The binder covers a two-part surface on a YceI family protein from Chitinophagaceae. On one side, a strand and its neighboring loops present hydrophobic side chains; on the other lies a helix with polar and charged ones. The binder is a helical miniprotein of 65 residues.

Target sequence: MLKRLLIPALIFCVANRCLAQKYTPVPSESVVEFKVKNFGINVGGNFGEIEGHIVFSAQQLQNAVFDVKIKAESLHTGINQRDNHVRSDDFLDVAKFPYMYFVSTKVTRSTNSAYLYVFGKLTIKDVTKEISFPFKATPQNGDMIFEGEFSLNRRDYHVGKGSLTMGDIVKVNLRVKAKASP

Starting binder sequence: DEEESAVQKPYEYLKKKAEEGEKINPELISLFLKFVKEILKENGNVTEEQIVGAYAYAKELAKEQ

Predicted starting complex, target first:
């Protein structure tokens, strides 16, 4: 008779664990695209090596965790000499700063939008800044697709100097395939 | 005629720079033409300001090798 009050607590704890789903980015199926004005046109590239861990449930956004990094060396712009320039100590300085990091602090839902909103800290080189941006989370056969878009000022992160030909604003588009993990 | 002018202007600029005595190596030429090609693909034309900018950046990258 005295154990009846404990059974609901145990069931509740087990049920809550079942709602917390972990995901791992799949680098080969994920892409981080960027665009910056150069010569008055959008010049683009991508990073292909996203790693980390994600905890996400659309029903419990307060428990969401996005803790991801991108290998800075993985960039491609389509011109090798430009890739080497972007990797150099004038830009990303990949020898000293091999990874770029994003660590979420809060995920919210808009009442009037199909979008979610993530708040977090973006680290590029030795600079960490708080950012926020809209994203979508789409289920895919037990996995997740996360898609987001944001802009940053590259000069805020010491990525290059002022340029006659290159703009300061970098637009970033994300598509992250995240596989369910134990 | 505007498409023909857009292709001819980059070559004329390169010739002008060579006539002005600038050292124009094969890597500079290759990078310059790659940048002009990106501009043409995105815009369908290339302006004089873009040609100047593409040359300046190609010159910078060719120097850094």

All structures and outcomes here are computed, so every verdict on binding is a prediction from a modeled interface, not a measurement.

At the start, the binder's second helix runs past target Gln81, Ile79, Arg82, Phe39 and Ile41, while its third helix meets Phe39 and the target helix from Gln81 to His85. Each candidate is made from the best design so far, called the parent, and compared with it. Edits always refer to binder residues.

## Candidate 1

Consider Glu38→Ala: predicted affinity falls relative to the parent. Glu38, on the second helix, forms a salt bridge with target Arg82, whereas alanine only grazes target Ile41. Binder Tyr57 also leaves target His85, losing a hydrogen bond, and meets Arg82 and Met166. The lost charge pair is the likeliest cost, and the starting design remains the parent.

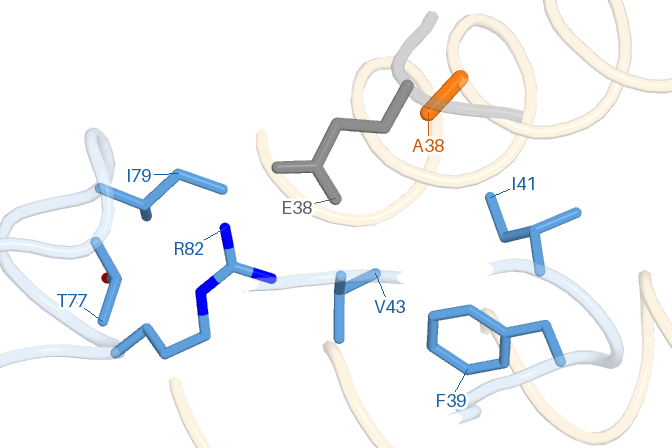
Glu38→Ala near target Ile41, Ile79 and Arg82, with the old side chain in gray, the new one in orange and target residues in blue. The close-ups each come from a single predicted structure, whose polar contacts are dashed; the description keeps to bonds found in a majority of the models.

## Candidate 2

If the binder takes on Phe35→Leu/Ala54→Leu, its engagement with the target is predicted to improve. On the second helix, Phe35 touches target Phe39 and Ile79; leucine keeps only Ile79. On the third, Leu54 settles against Phe39, which alanine hardly reached. Binder Glu42 gains a hydrogen bond to the backbone of target Asn42, while binder Tyr57 loses His85.

The two leucines may share the hydrophobic patch more comfortably, though neither can be credited alone. Both are carried forward.

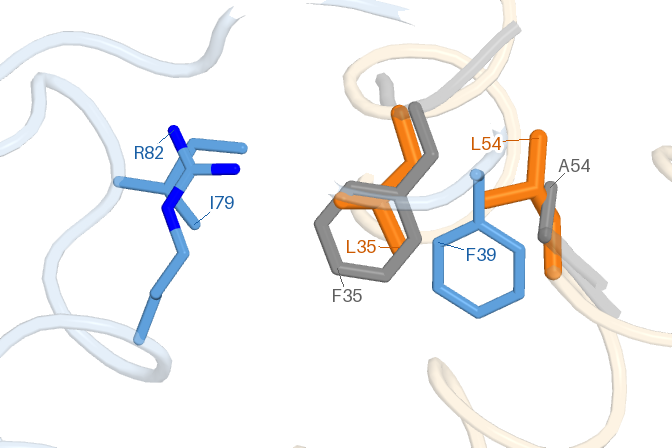
Phe35→Leu/Ala54→Leu beside target Phe39, Ile79 and Arg82.

## Candidate 3

In the presence of Lys34→Tyr/Ile39→Leu, predicted binding is greatly diminished. In the parent's second helix, Lys34 brushes target Ile79 and Ile39 rests against target Ile41. The edited binder cannot be placed reliably on the target, so there are no new contacts to explain the loss or to assign it to either edit. The parent stays.

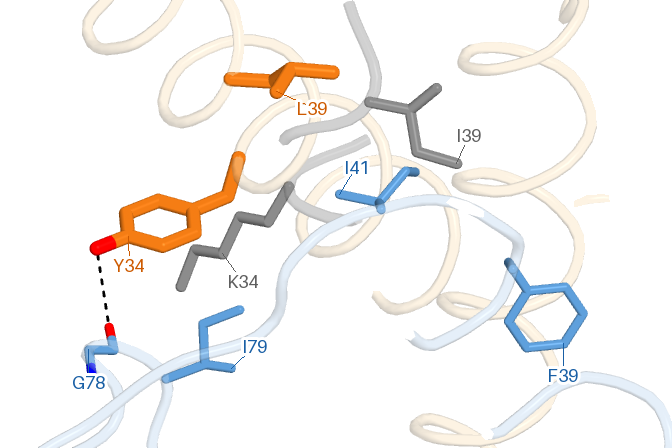
Lys34→Tyr/Ile39→Leu near target Phe39, Ile41 and Ile79.

## Candidate 4

Once Glu27→Phe is made, the modeled interaction is weakened. Glu27, early in the second helix, only skims target Gln81, and phenylalanine lies more fully against it. The extra contact does not explain the decline, although a large nonpolar ring may be a poor match for this polar edge. The edit is dropped.

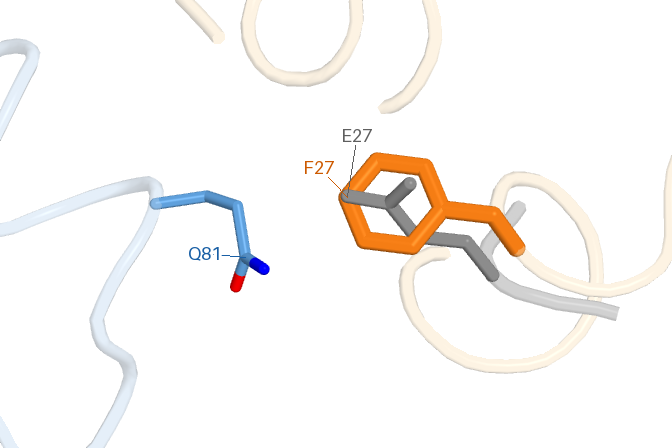
Glu27→Phe next to target Gln81.

## Candidate 5

With Ala62→Leu installed, the design is predicted to be a better binder. Ala62, late in the third helix, has no consistent contact with the target. Leucine just reaches target Gln81, while binder Leu61 gives up its contact there. Such small changes hardly account for the gain; leucine might help position the end of the helix. This candidate becomes the parent.

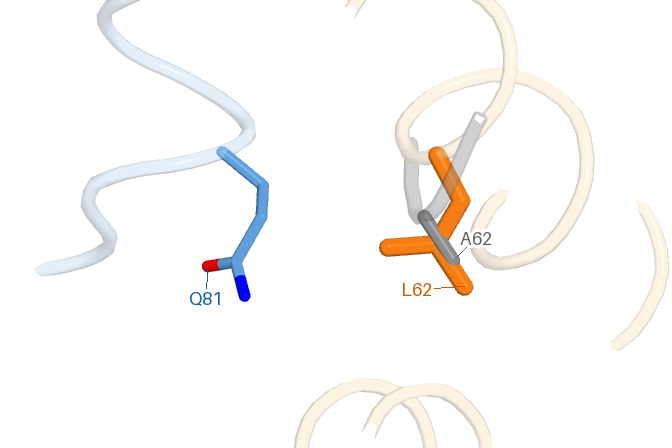
Ala62→Leu near target Gln81.

## Candidate 6

Leu31→Phe/Glu38→Pro renders the binder far less potent in the prediction. In the parent, Leu31 lies against target Gln81 and Glu38 pairs with target Arg82; after the edits, no dependable bound arrangement emerges. Proline removes the charge and probably distorts the second helix, since it lacks a backbone amide hydrogen. The bulkier Phe31 could also contribute. Neither edit is kept.

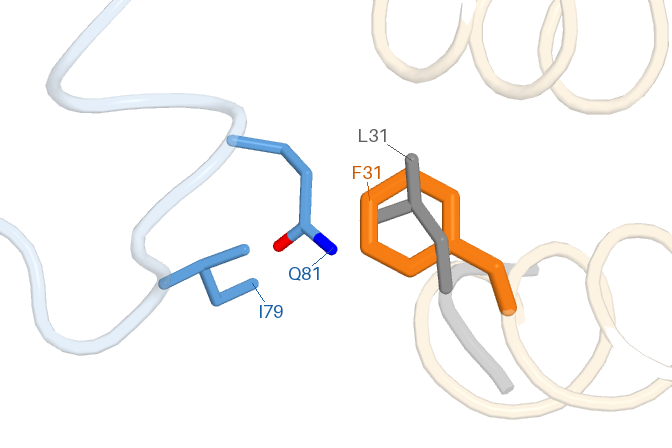
Leu31→Phe beside target Ile79 and Gln81.

## Candidate 7

Consider Leu35→Asn: predicted affinity drops sharply. Leu35 sits against target Ile79, whereas asparagine makes only glancing contact with Ile79 and Arg82. Binder Leu61 regains Gln81, evidently without compensating. Phenylalanine and leucine both cover Ile79, which suggests that this position needs a hydrophobic side chain and that a polar amide is costly to bury here. Leu35 stays.

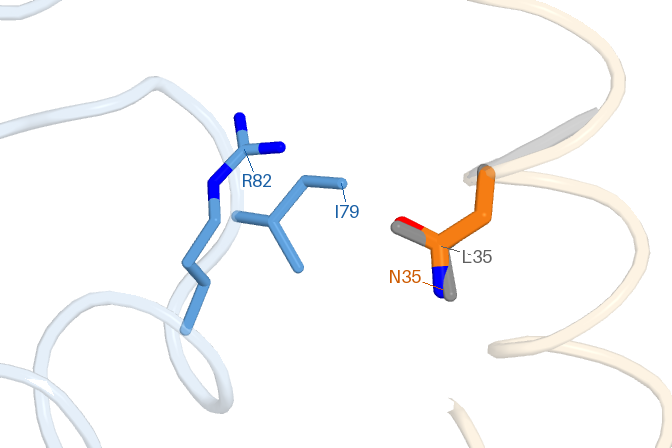
Leu35→Asn beside target Ile79 and Arg82.

## Candidate 8

If the binder takes on Glu27→Asp, its predicted engagement is essentially preserved. The shorter acid loses the faint touch on target Gln81, so that contact seems to matter little. Taken with the phenylalanine result, this suggests that position 27 is better left polar than used to add contact. The parent is unchanged.

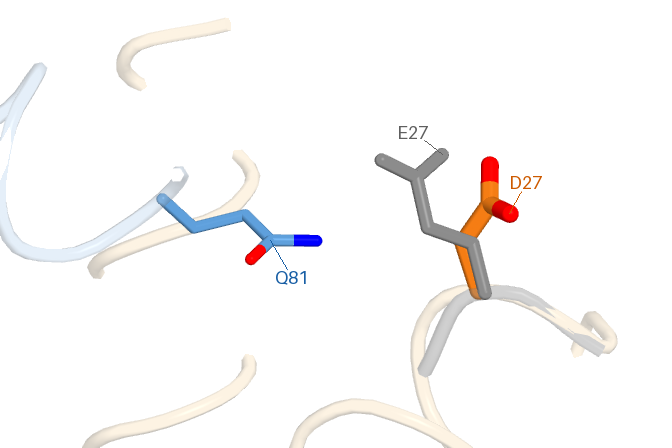
Glu27→Asp near target Gln81.

## Candidate 9

In the presence of Tyr11→Ser/Leu54→Ala, binding appears diminished in the model. Position 11, on the first helix, stays clear of the target with either residue. Ala54 loses leucine's contact with target Phe39 and merely brushes Ile41.

The pose shifts as well. Binder Ala56 meets Phe39 and binder Tyr57 meets Val43 and Arg82, while binder Glu42 leaves Ile41 and binder Gln50 loses its hydrogen bond to the Phe39 backbone. Leu54 plausibly holds the third helix in place, but an effect of Ser11 on the fold cannot be excluded. Both edits are dropped.

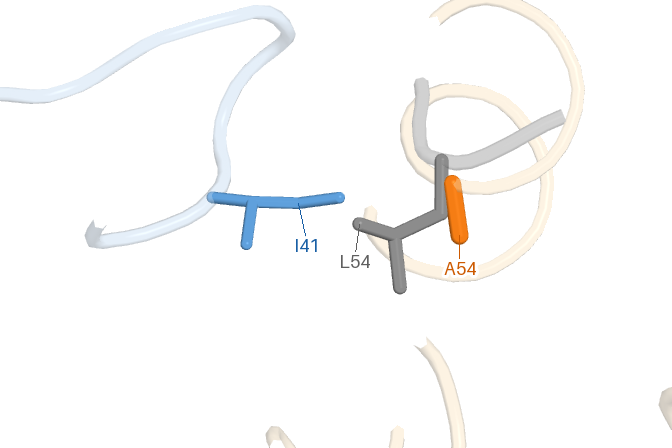
Leu54→Ala near target Ile41, with the old binder laid onto the new pose.

## Candidate 10

Once Glu42→Gln/Glu64→Ser is made, the predicted interaction is strengthened. Glu42, late in the second helix, leans on target Ile41. Glutamine keeps that contact, also lies against target Asn42 and hydrogen bonds to its backbone, a bond glutamate also showed in candidate 2. Near the end of the third helix, Glu64 touches target His85 but sits close to the like-charged Asp90; serine removes that charge and only grazes His85.

A neutral amide may suit the strand better, and less repulsion may help, but the effects are not separated. Both edits enter the parent.

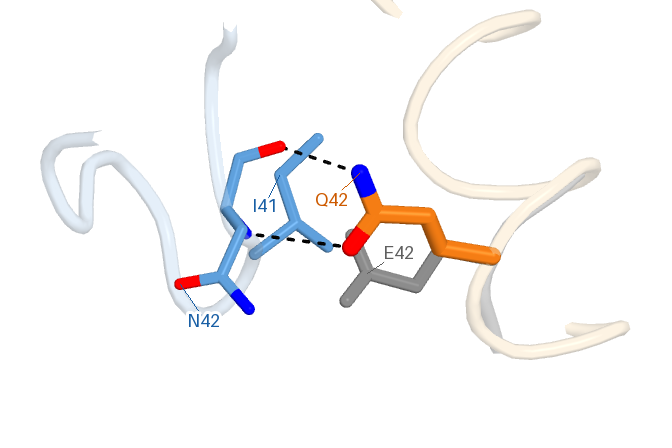
Glu42→Gln beside target Ile41 and Asn42.

## Candidate 11

With Leu61→Ile/Leu62→Pro installed, the design is expected to be a poorer binder. Leu61 lies across target Arg82 and His85; isoleucine keeps His85 but trades Arg82 for Gln81. Pro62 loses leucine's light touch on Gln81. The binder's terminal Gln65 still touches target Asn84, but loses its hydrogen bond there and its hold on Gln81, including a backbone hydrogen bond.

Proline and the β-branched isoleucine both favor helices less than leucine does, so either could unsettle this end of the binder. The parent stays.

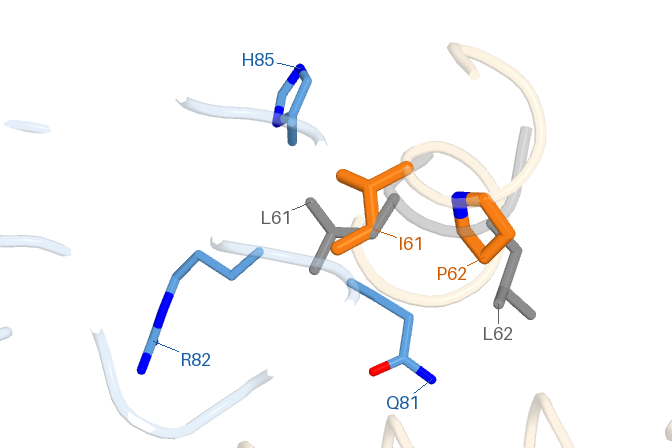
Leu61→Ile/Leu62→Pro near target Gln81, Arg82 and His85.

## Candidate 12

Leu40→Ile/Ala56→Glu leaves the binder about equally potent in the prediction. Neither position 40 on the second helix nor 56 on the third engages the target consistently, before or after, which probably explains the tolerance. Binder Glu60 comes to rest against target His85 without evident benefit. The edits are not carried forward.

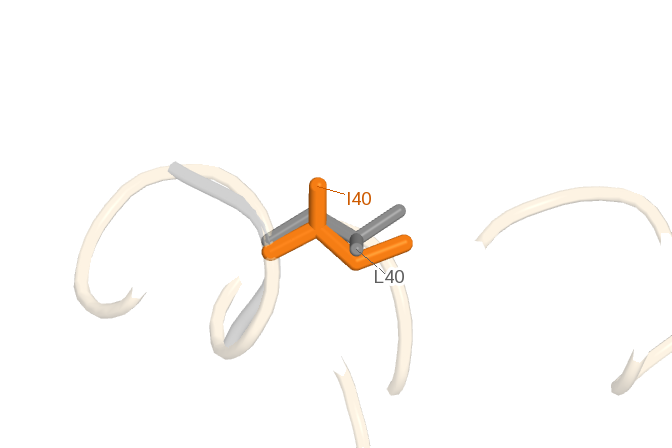
Leu40→Ile, with no target residue close enough to be drawn.

## Candidate 13

Consider Lys15→Phe/Ile39→Val: predicted affinity is about that of the parent. Position 15, on the first helix, remains out of contact with the target. Val39 keeps isoleucine's contact with target Ile41, suggesting that a smaller β-branched side chain is enough. The parent is retained.

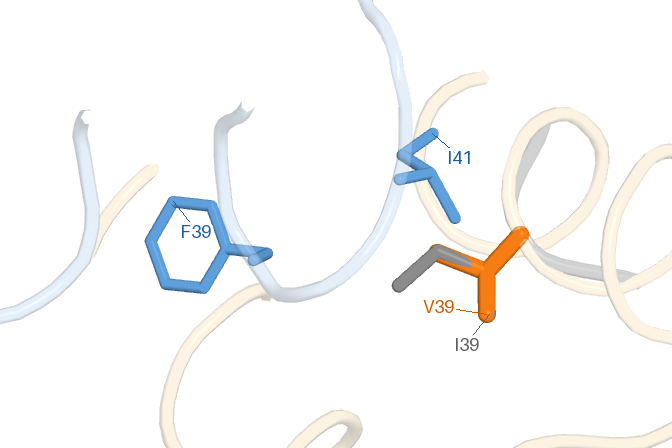
Ile39→Val beside target Phe39 and Ile41.

## Candidate 14

If the binder takes on Leu54→Tyr, its engagement is predicted to be severely impaired. Tyrosine keeps the contact with target Phe39 and even adds a hydrogen bond to the backbone of target Asn38, so the contacts alone do not explain the loss. The ring may be too large, or its hydroxyl too polar, for this spot. With alanine apparently too small, leucine looks the best fit of those tried, and it stays.

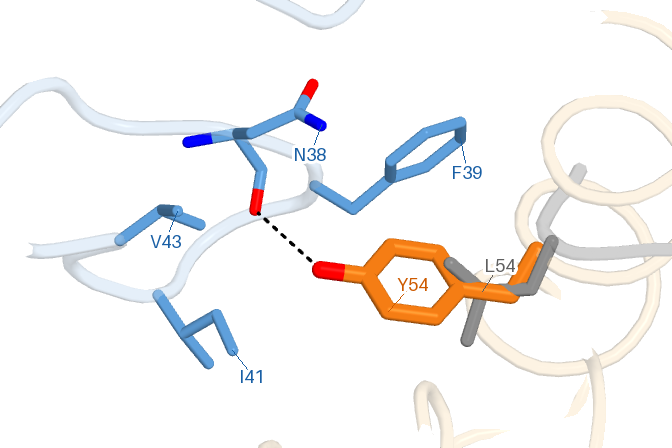
Leu54→Tyr among target Asn38, Phe39, Ile41 and Val43.

## Candidate 15

In the presence of Leu62→Thr/Ser64→Gln, computed binding is diminished. The light contacts of Leu62 with target Gln81 and of Ser64 with target His85 both disappear. Binder Leu61 also leaves Arg82, and binder Gln65 loses Gln81 and the hydrogen bond to its backbone.

This echoes candidate 11 and fits the idea that Leu62 positions the binder's tail, though both candidates carry a second edit. The parent is unchanged.

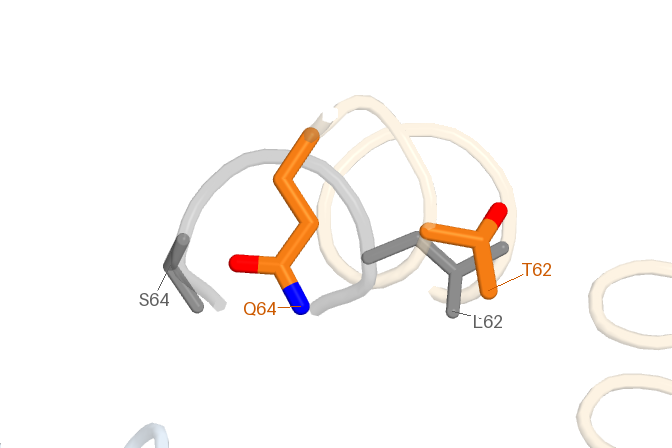
Leu62→Thr/Ser64→Gln, with the old binder laid onto the new pose and no target residue close enough to be drawn.

## Candidate 16

Once Glu38→Gln/Ile39→Val is made, the modeled interaction is badly undermined. Val39 still rests against target Ile41, and Gln38 still reaches target Arg82, but a neutral hydrogen bond replaces the salt bridge. Since valine was tolerated in candidate 13, the missing charge is the likelier cause. Neither edit is kept.

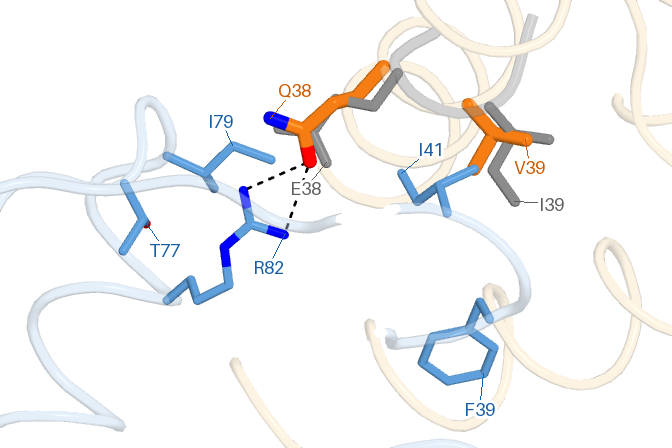
Glu38→Gln/Ile39→Val near target Phe39, Ile41, Ile79 and Arg82.

## Candidate 17

With Glu38→Thr/Glu60→Arg installed, the design is predicted to be a much poorer binder. Thr38 lies against target Ile41 and no longer pairs with Arg82. On the third helix, Arg60 loses glutamate's faint contact with target His85. Binder Lys34 settles onto Ile79, while binder Gln42 lies less closely against Asn42.

Arg60 may share the blame, but every candidate that removes Glu38 fares worse, which points again to the salt bridge. The parent stays.

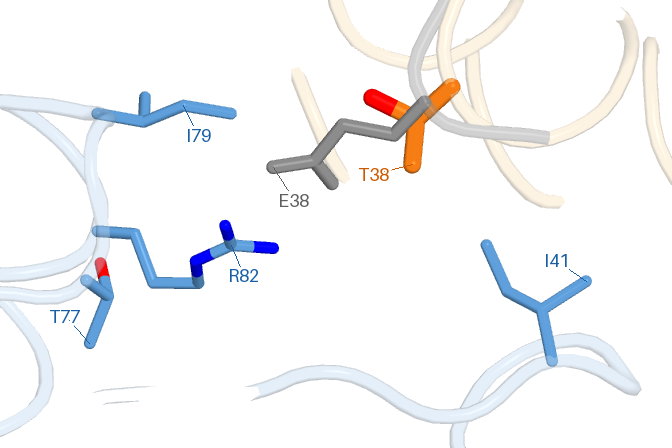
Glu38→Thr near target Ile41, Ile79 and Arg82.

## Candidate 18

Ile39→Val leaves predicted potency about equal to the parent's. Valine preserves the contact with target Ile41, so isoleucine's extra carbon seems dispensable. Because this edit is neutral alone, the large loss in candidate 16 is best attributed to Glu38→Gln. The parent keeps Ile39.

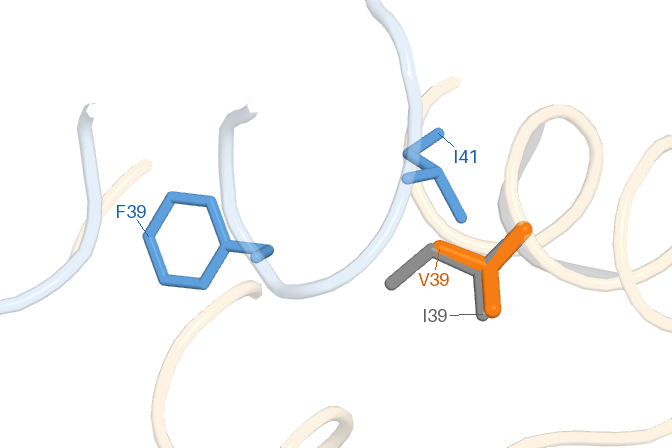
Ile39→Val next to target Phe39 and Ile41.

## The resulting design

Candidate 10 is the best design overall, carrying Phe35→Leu/Glu42→Gln/Ala54→Leu/Ala62→Leu/Glu64→Ser. It is predicted to bind far better than the starting design, and its interface is modeled with confidence.

Final binder sequence: DEEESAVQKPYEYLKKKAEEGEKINPELISLFLKLVKEILKQNGNVTEEQIVGLYAYAKELLKSQ

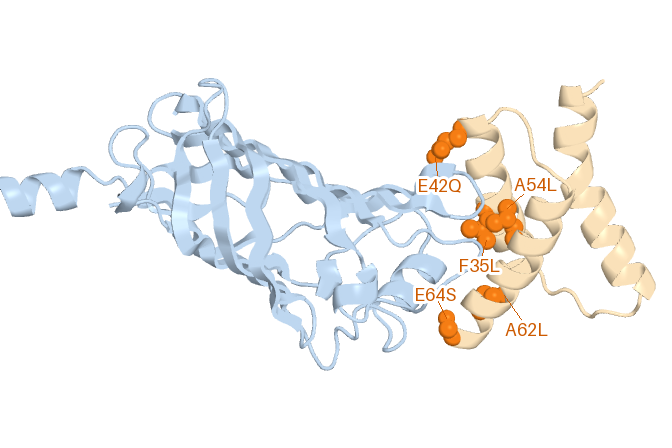
The whole final complex, with the target in pale blue, the binder in pale orange and the side chains that differ from the start as orange spheres.

## What this target wants

The predictions favor a negative charge at binder position 38, where glutamate pairs with target Arg82; even the similarly shaped glutamine is a poor substitute. Around that pair, they favor medium-sized aliphatic side chains: Leu35 on target Ile79, Leu54 on target Phe39, and isoleucine or valine at 39 on target Ile41. Binder Tyr57 also covers Phe39 and binder Leu31 meets Gln81, though neither is tested alone.

At the edges, the favored design uses neutral amides. Binder Gln42 and Gln50 hydrogen bond to the backbones of target Asn42 and Phe39, and binder Gln65 to the Gln81 backbone and to Asn84. Binder Leu61 covers target Arg82 and His85, with leucine preferred at 62, perhaps to hold the tail in place. Serine at 64 avoids putting an acid near target Asp90, although its benefit is not isolated.

The predictions argue against removing the charge at 38, placing a polar amide at 35 or putting an aromatic ring at 27 or 54. On the evidence of paired edits, they also disfavor alanine at 54, proline in the contacting helices and Lys34→Tyr/Ile39→Leu. An added contact is not enough in itself: both Phe27 and Tyr54 make one, and both lower predicted binding.